# Side-chain swaps in a minibinder against a DUF938 protein

The target is a DUF938 domain-containing protein from Rhodobacterales.

Target sequence: MERAPTSSHAARYSPDNSDSHADGRLVADVVARNGPPVIAALAPWLNGARGAALEIGSGTGQHAANFALAFPGLSWHASDPDPAHRRSADAWRVALRLPPCPARDVDASDSGWPDSVGDLAPLSCLLAMNVTHIAPPAVTEGIVAGAGRVLAPGGLLALYGPFSEPGRPLGDGNRTFDARLRADNPDWGLRDLAWIEELASTAGLARAAIVTMPADNRLILFRR

Starting binder sequence: MEEIELFTDEEYDELMNDPDFKYVVKLYNSGKFKNKSDIRKVIKRVKDPRVKKFLQYMLEFMQ

All structures and binding effects described here are computational predictions, not experimental measurements.

## 1. Leu6 and Phe33

The first mutant has valine in place of Leu6 and glutamate in place of Phe33, both in binder loops. Its affinity is estimated to be far lower than that of the starting design, which remains the reference. Leu6 has no stable target contact, whereas Phe33 rests against target Pro36. The mutant cannot be placed reliably on the target. A charge beside that nonpolar ring may be responsible, but the two swaps are not separated.

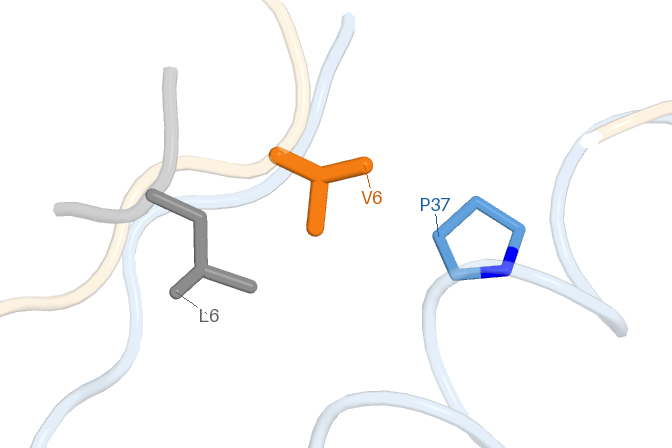
Valine (orange) in place of binder Leu6 (gray), with target Pro37 (blue). Throughout, dashed lines are the polar contacts of just the one model drawn; the text counts only contacts that most of the models share.

## 2. Phe21

Aspartate in place of Phe21, in the binder's helix 2, is predicted to weaken binding greatly and is not kept. The phenyl ring lies against target Pro37, while the mutant has no well-defined bound position. A short carboxylate probably covers proline poorly and is costly to remove from water.

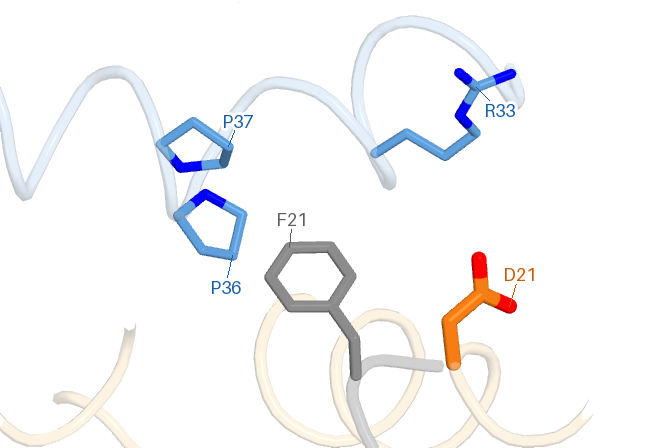
Aspartate in place of binder Phe21, overlaid on the reference pose, with target Arg33, Pro36 and Pro37.

## 3. Phe54

With arginine in place of Phe54 in binder helix 4, modelled binding is much worse, and the reference stands. Phe54 covers Pro36, Pro37 and Ala40 on a target helix, and no convincing complex emerges for the mutant. These nonpolar residues offer arginine no countercharge, which may explain the loss.

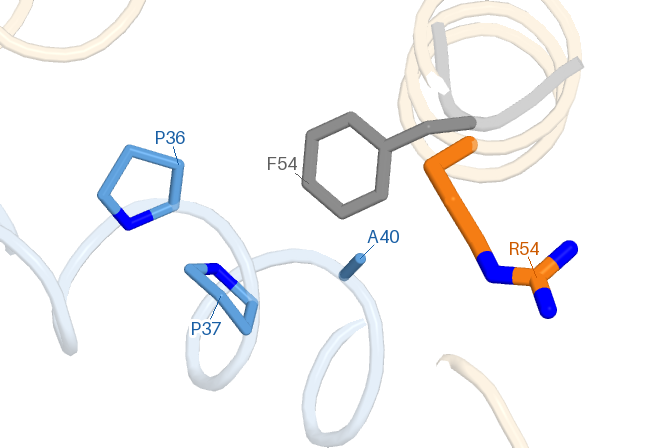
Arginine in place of binder Phe54, with target Pro36, Pro37 and Ala40.

## 4. Asp9 and Asn17

This mutant carries asparagine in place of Asp9 and lysine in place of Asn17, both in binder helix 1. Its estimated affinity is higher, and it becomes the reference. Asp9 sits near another negative charge, target Asp216. Neutral Asn9 only grazes target Arg168, Thr212, Met213 and Asp216, and binder position 17 makes no lasting contact before or after. Relief of charge repulsion is a plausible cause, although neither swap is tested alone.

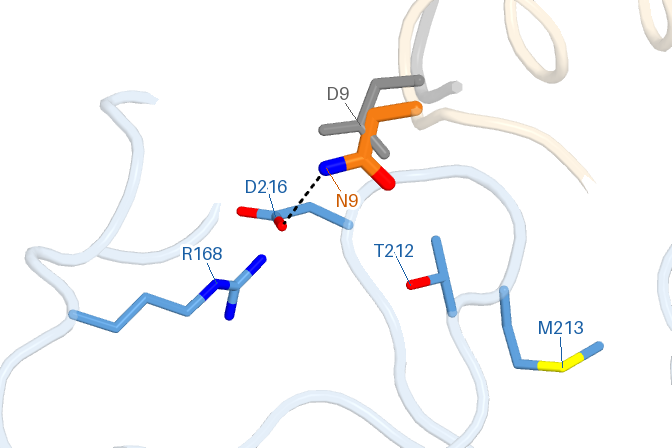
Asparagine in place of binder Asp9, with target Arg168, Thr212, Met213 and Asp216.

## 5. Phe21 and Phe61

Leucine in place of Phe21 with serine in place of Phe61 sharply weakens the binder's predicted binding, and neither is retained. In the reference, Phe21 meets target Pro37, while Phe61, in helix 4, lies on target Ala43 and Pro44 and makes a backbone hydrogen bond to target Asn47. The mutant's placement is uncertain. Both swaps remove aromatic surface that presumably supports packing, but their shares of the loss are unknown.

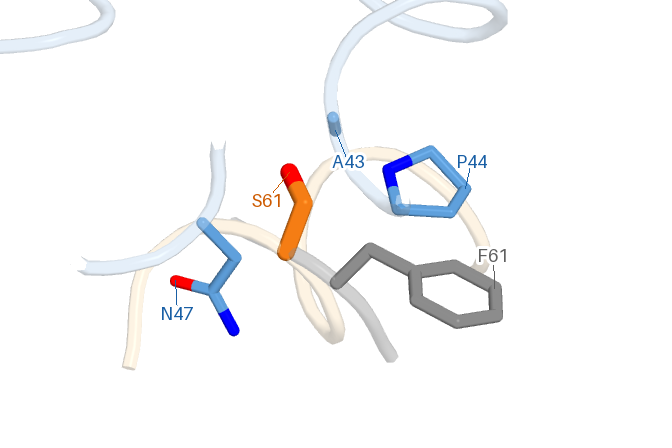
Serine in place of binder Phe61, overlaid on the reference pose, with target Ala43, Pro44 and Asn47.

## 6. Phe21

With lysine in place of binder Phe21, computed binding is far worse, so the reference is unchanged. The ring that covers target Pro37 is gone, and no dependable pose is found. Since aspartate fares similarly, the site appears to disfavor charge of either sign.

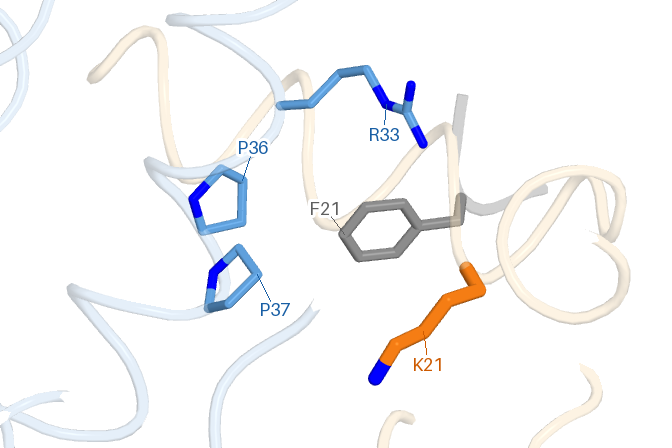
Lysine in place of binder Phe21, overlaid on the reference pose, with target Arg33, Pro36 and Pro37.

## 7. Phe21

The mutant with tryptophan in place of Phe21 has a higher estimated affinity than the reference and replaces it. Phenylalanine contacts target Pro37, whereas tryptophan spans both Pro36 and Pro37. Proline rings pack well against aromatic faces, so the broader indole probably fits this pair better. Elsewhere, binder Glu3 gains a salt bridge to target Arg218, which may also contribute.

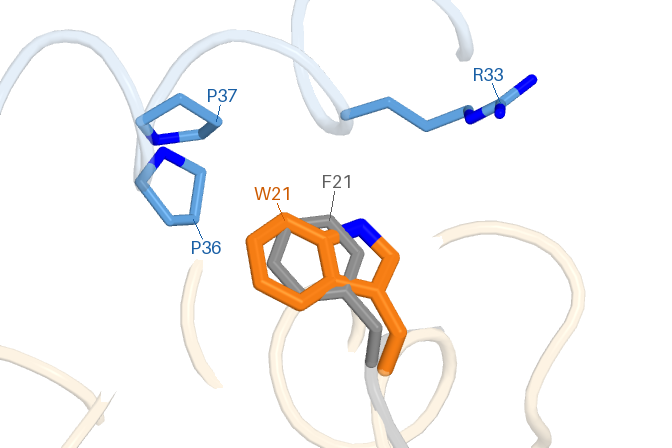
Tryptophan in place of binder Phe21, with target Arg33, Pro36 and Pro37.

## 8. Tyr28 and Asn29

Tryptophan in place of Tyr28 and histidine in place of Asn29, in binder helix 2, are together expected to weaken binding severely and are dropped. Tyr28 nestles among target Ala32, Gly35, Pro36, Ile39 and Asn66 and hydrogen-bonds to target His63. Trp28 contacts target Pro36, Ile39, Asn66 and Ala70 but lacks that bond. His29 trades the hydrogen bond of Asn29 with target Gln62 for contact with target Ala32.

Binder Val25 also loses its packing against target Ala32 and Arg33, as does binder Phe33 against target Pro36. The bulkier pair may disturb how the helix sits, though the effect cannot be assigned to either swap.

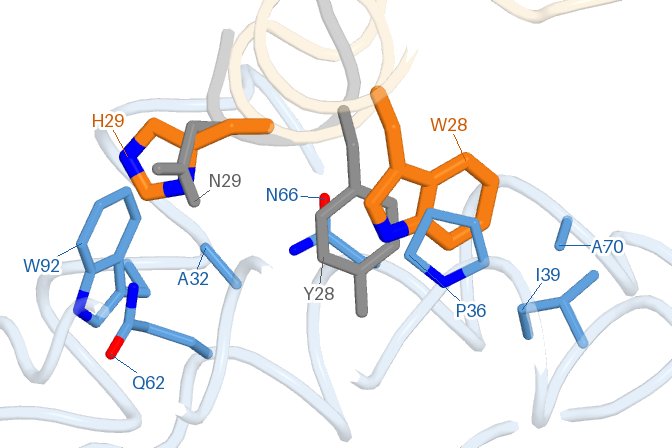
Tryptophan and histidine in place of binder Tyr28 and Asn29, with target Ala32, Pro36, Ile39, Gln62, Asn66, Ala70 and Trp92.

## 9. Met16

With aspartate in place of Met16 in binder helix 1, predicted binding is much worse, and methionine stays. Met16 lies against target Arg33 and Pro214, while Asp16 forms only a salt bridge with that arginine. The binder shifts: its Glu2 moves its backbone pairing from target Ile210 to Thr212, and its Glu3 loses the bridge to target Arg218. The new ion pair apparently cannot replace a long nonpolar side chain linking two parts of the target.

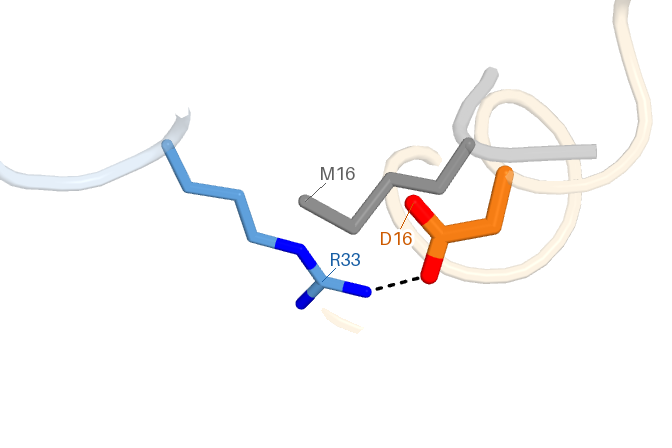
Aspartate in place of binder Met16, with the reference binder overlaid on the new pose and target Arg33 drawn.

## 10. Phe61

The affinity of the mutant with tyrosine in place of Phe61 is estimated to be close to that of the reference, which is retained. Both rings rest on target Ala43 and Pro44, suggesting that the ring does the work and the hydroxyl adds little.

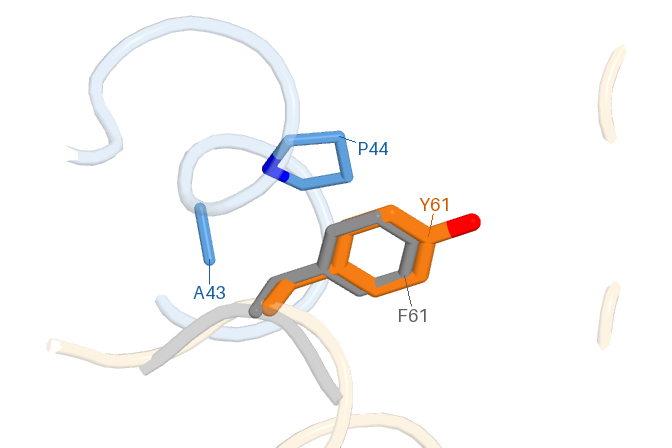
Tyrosine in place of binder Phe61, with target Ala43 and Pro44.

## 11. Asn9 and Met16

Arginine in place of Asn9 with glutamine in place of Met16 greatly weakens the binder's modelled binding, and the pair is discarded. In the current reference, Asn9 hydrogen-bonds to both the backbone and side chain of target Asp216. Arg9 instead contacts target Gly173. Gln16 only brushes target Arg33 and lacks methionine's contact with target Pro214. The pose shifts, and binder Glu2 again loses its pairing with target Ile210. The resemblance to the Asp16 mutant suggests that position 16 needs nonpolar character, although Arg9 may share the blame.

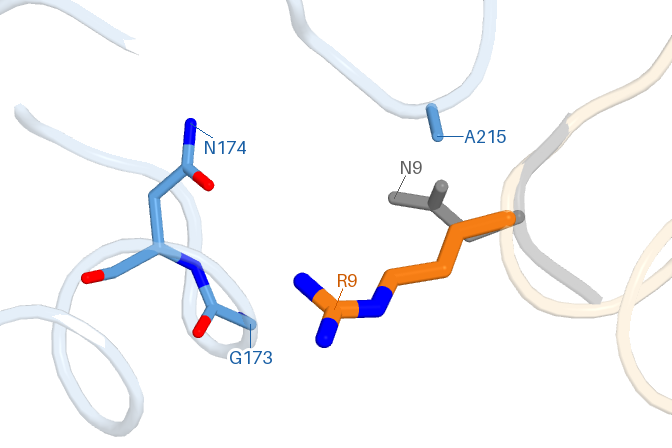
Arginine in place of binder Asn9, with the reference binder overlaid on the new pose and target Gly173, Asn174 and Ala215 drawn.

## 12. Glu2 and Tyr28

With valine in place of Glu2 in the binder's strand and asparagine in place of its Tyr28, computed binding is worse, and neither swap is kept. Val2 preserves the backbone pairing with target Ile210 and adds contact with target Ala209. Asn28 retains only target Pro36 from tyrosine's partners. Binder Val25 also loses its packing, and binder Asn29 its bond to target Gln62. Removal of the tyrosine ring is the likelier cause, but it is not isolated.

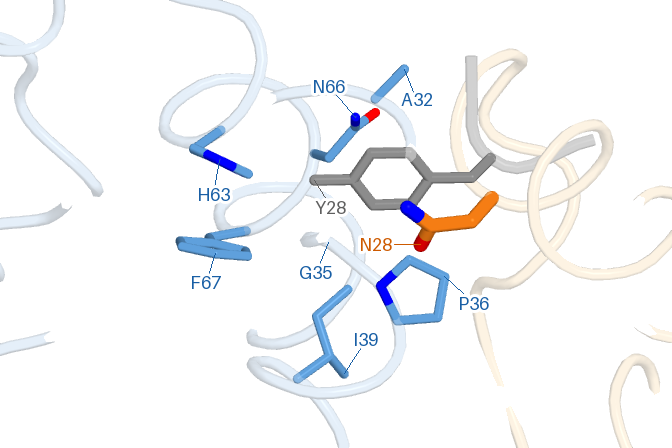
Asparagine in place of binder Tyr28, with target Ala32, Gly35, Pro36, Ile39, His63, Asn66 and Phe67.

## 13. Phe33

The mutant with leucine in place of Phe33 has about the same estimated affinity as the reference and is not adopted. Leu33 gives up the contact with target Pro36, while binder Glu2 gains a backbone hydrogen bond with target Ala208. The ring's contact therefore seems dispensable, or is offset by the new bond.

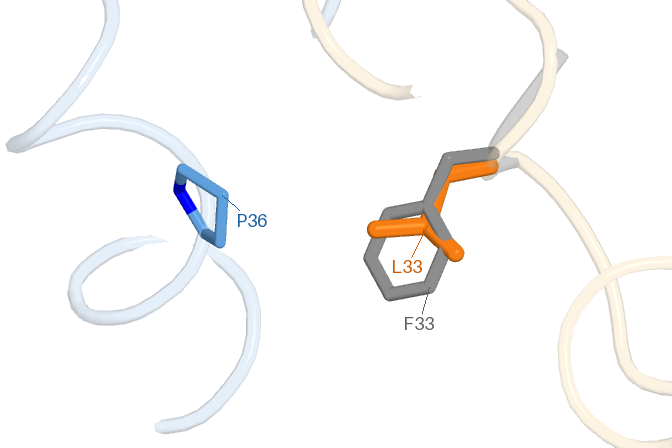
Leucine in place of binder Phe33, with target Pro36.

## 14. Glu3 and Phe7

Lysine in place of Glu3 in the binder's strand, with methionine in place of Phe7 in the following loop, is predicted to weaken binding sharply. The reference stands. Glu3 forms a salt bridge with target Arg218, whereas Lys3 merely skims target Ile210. Either residue at binder position 7 hardly reaches target Thr212. Farther away, binder Tyr57 and Met62 lose contact with target Ala40 and Ile39, respectively. Charge reversal near the arginine is a plausible cause, though the swaps are untested separately.

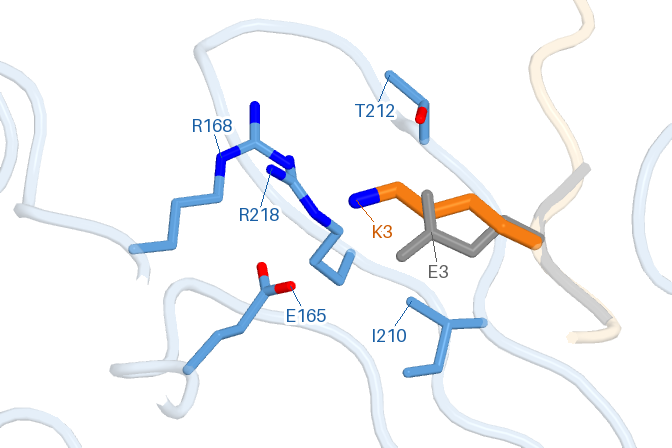
Lysine in place of binder Glu3, with target Glu165, Arg168, Ile210, Thr212 and Arg218.

## 15. Asn29 and Glu60

With serine in place of Asn29 in binder helix 2 and lysine in place of Glu60 in helix 4, predicted binding is better, and this mutant becomes the reference. Ser29 forgoes the hydrogen bond to target Gln62 and lightly touches target Ala32, Trp92 and Leu96. Binder position 60 has no persistent contact in either form, although neighboring Phe61 regains its backbone hydrogen bond to target Asn47. These contacts do not clearly explain the gain or identify the swap responsible.

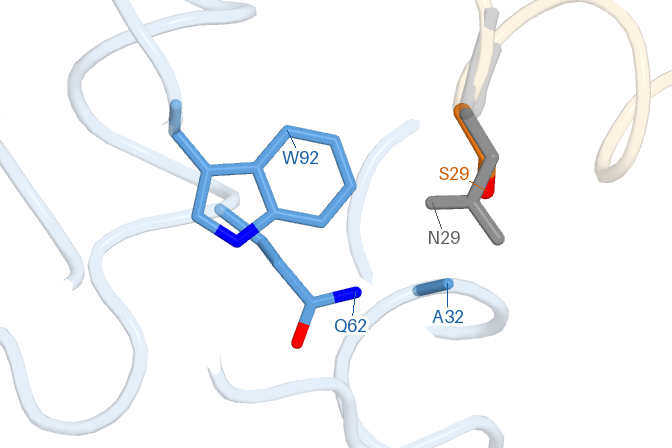
Serine in place of binder Asn29, with target Ala32, Gln62 and Trp92.

## Final design and target preferences

Mutant 15 is the best design overall, with far better predicted binding than the start. It carries Asn9, Lys17, Trp21, Ser29 and Lys60, and its interface is modelled with confidence.

Final binder sequence: MEEIELFTNEEYDELMKDPDWKYVVKLYSSGKFKNKSDIRKVIKRVKDPRVKKFLQYMLKFMQ

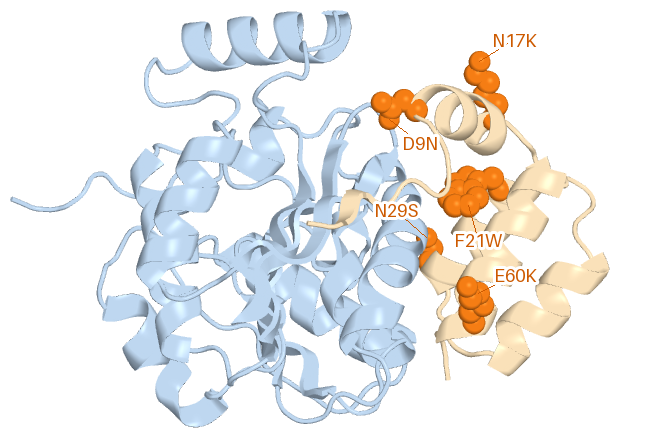
The final complex, with the target in pale blue, the binder in pale orange and side chains that differ from the start as orange spheres.

The predictions favor a binder that covers the target's nonpolar helical surface with aromatic rings. Binder Trp21 and Phe54 cover target Pro36 and Pro37, and phenylalanine or tyrosine at binder position 61 covers target Ala43 and Pro44. Binder Tyr28 combines broad packing with a hydrogen bond to target His63, while Val24, Val25, Tyr57, Met58 and Met62 complete the binder's packing face.

Alongside this patch, the predictions favor a binder strand whose residues 2 and 4 pair with the backbone of target Ile210 and Thr212. They also favor a long nonpolar side chain at binder position 16 and, on the evidence of paired swaps, an acidic residue at 3 and a small neutral polar one at 9.

The clearest things to avoid in the binder are charge at position 21, arginine at 54 and aspartate at 16. Paired swaps further caution against replacing Tyr28, and against lysine at 3, glutamate at 33 and serine at 61.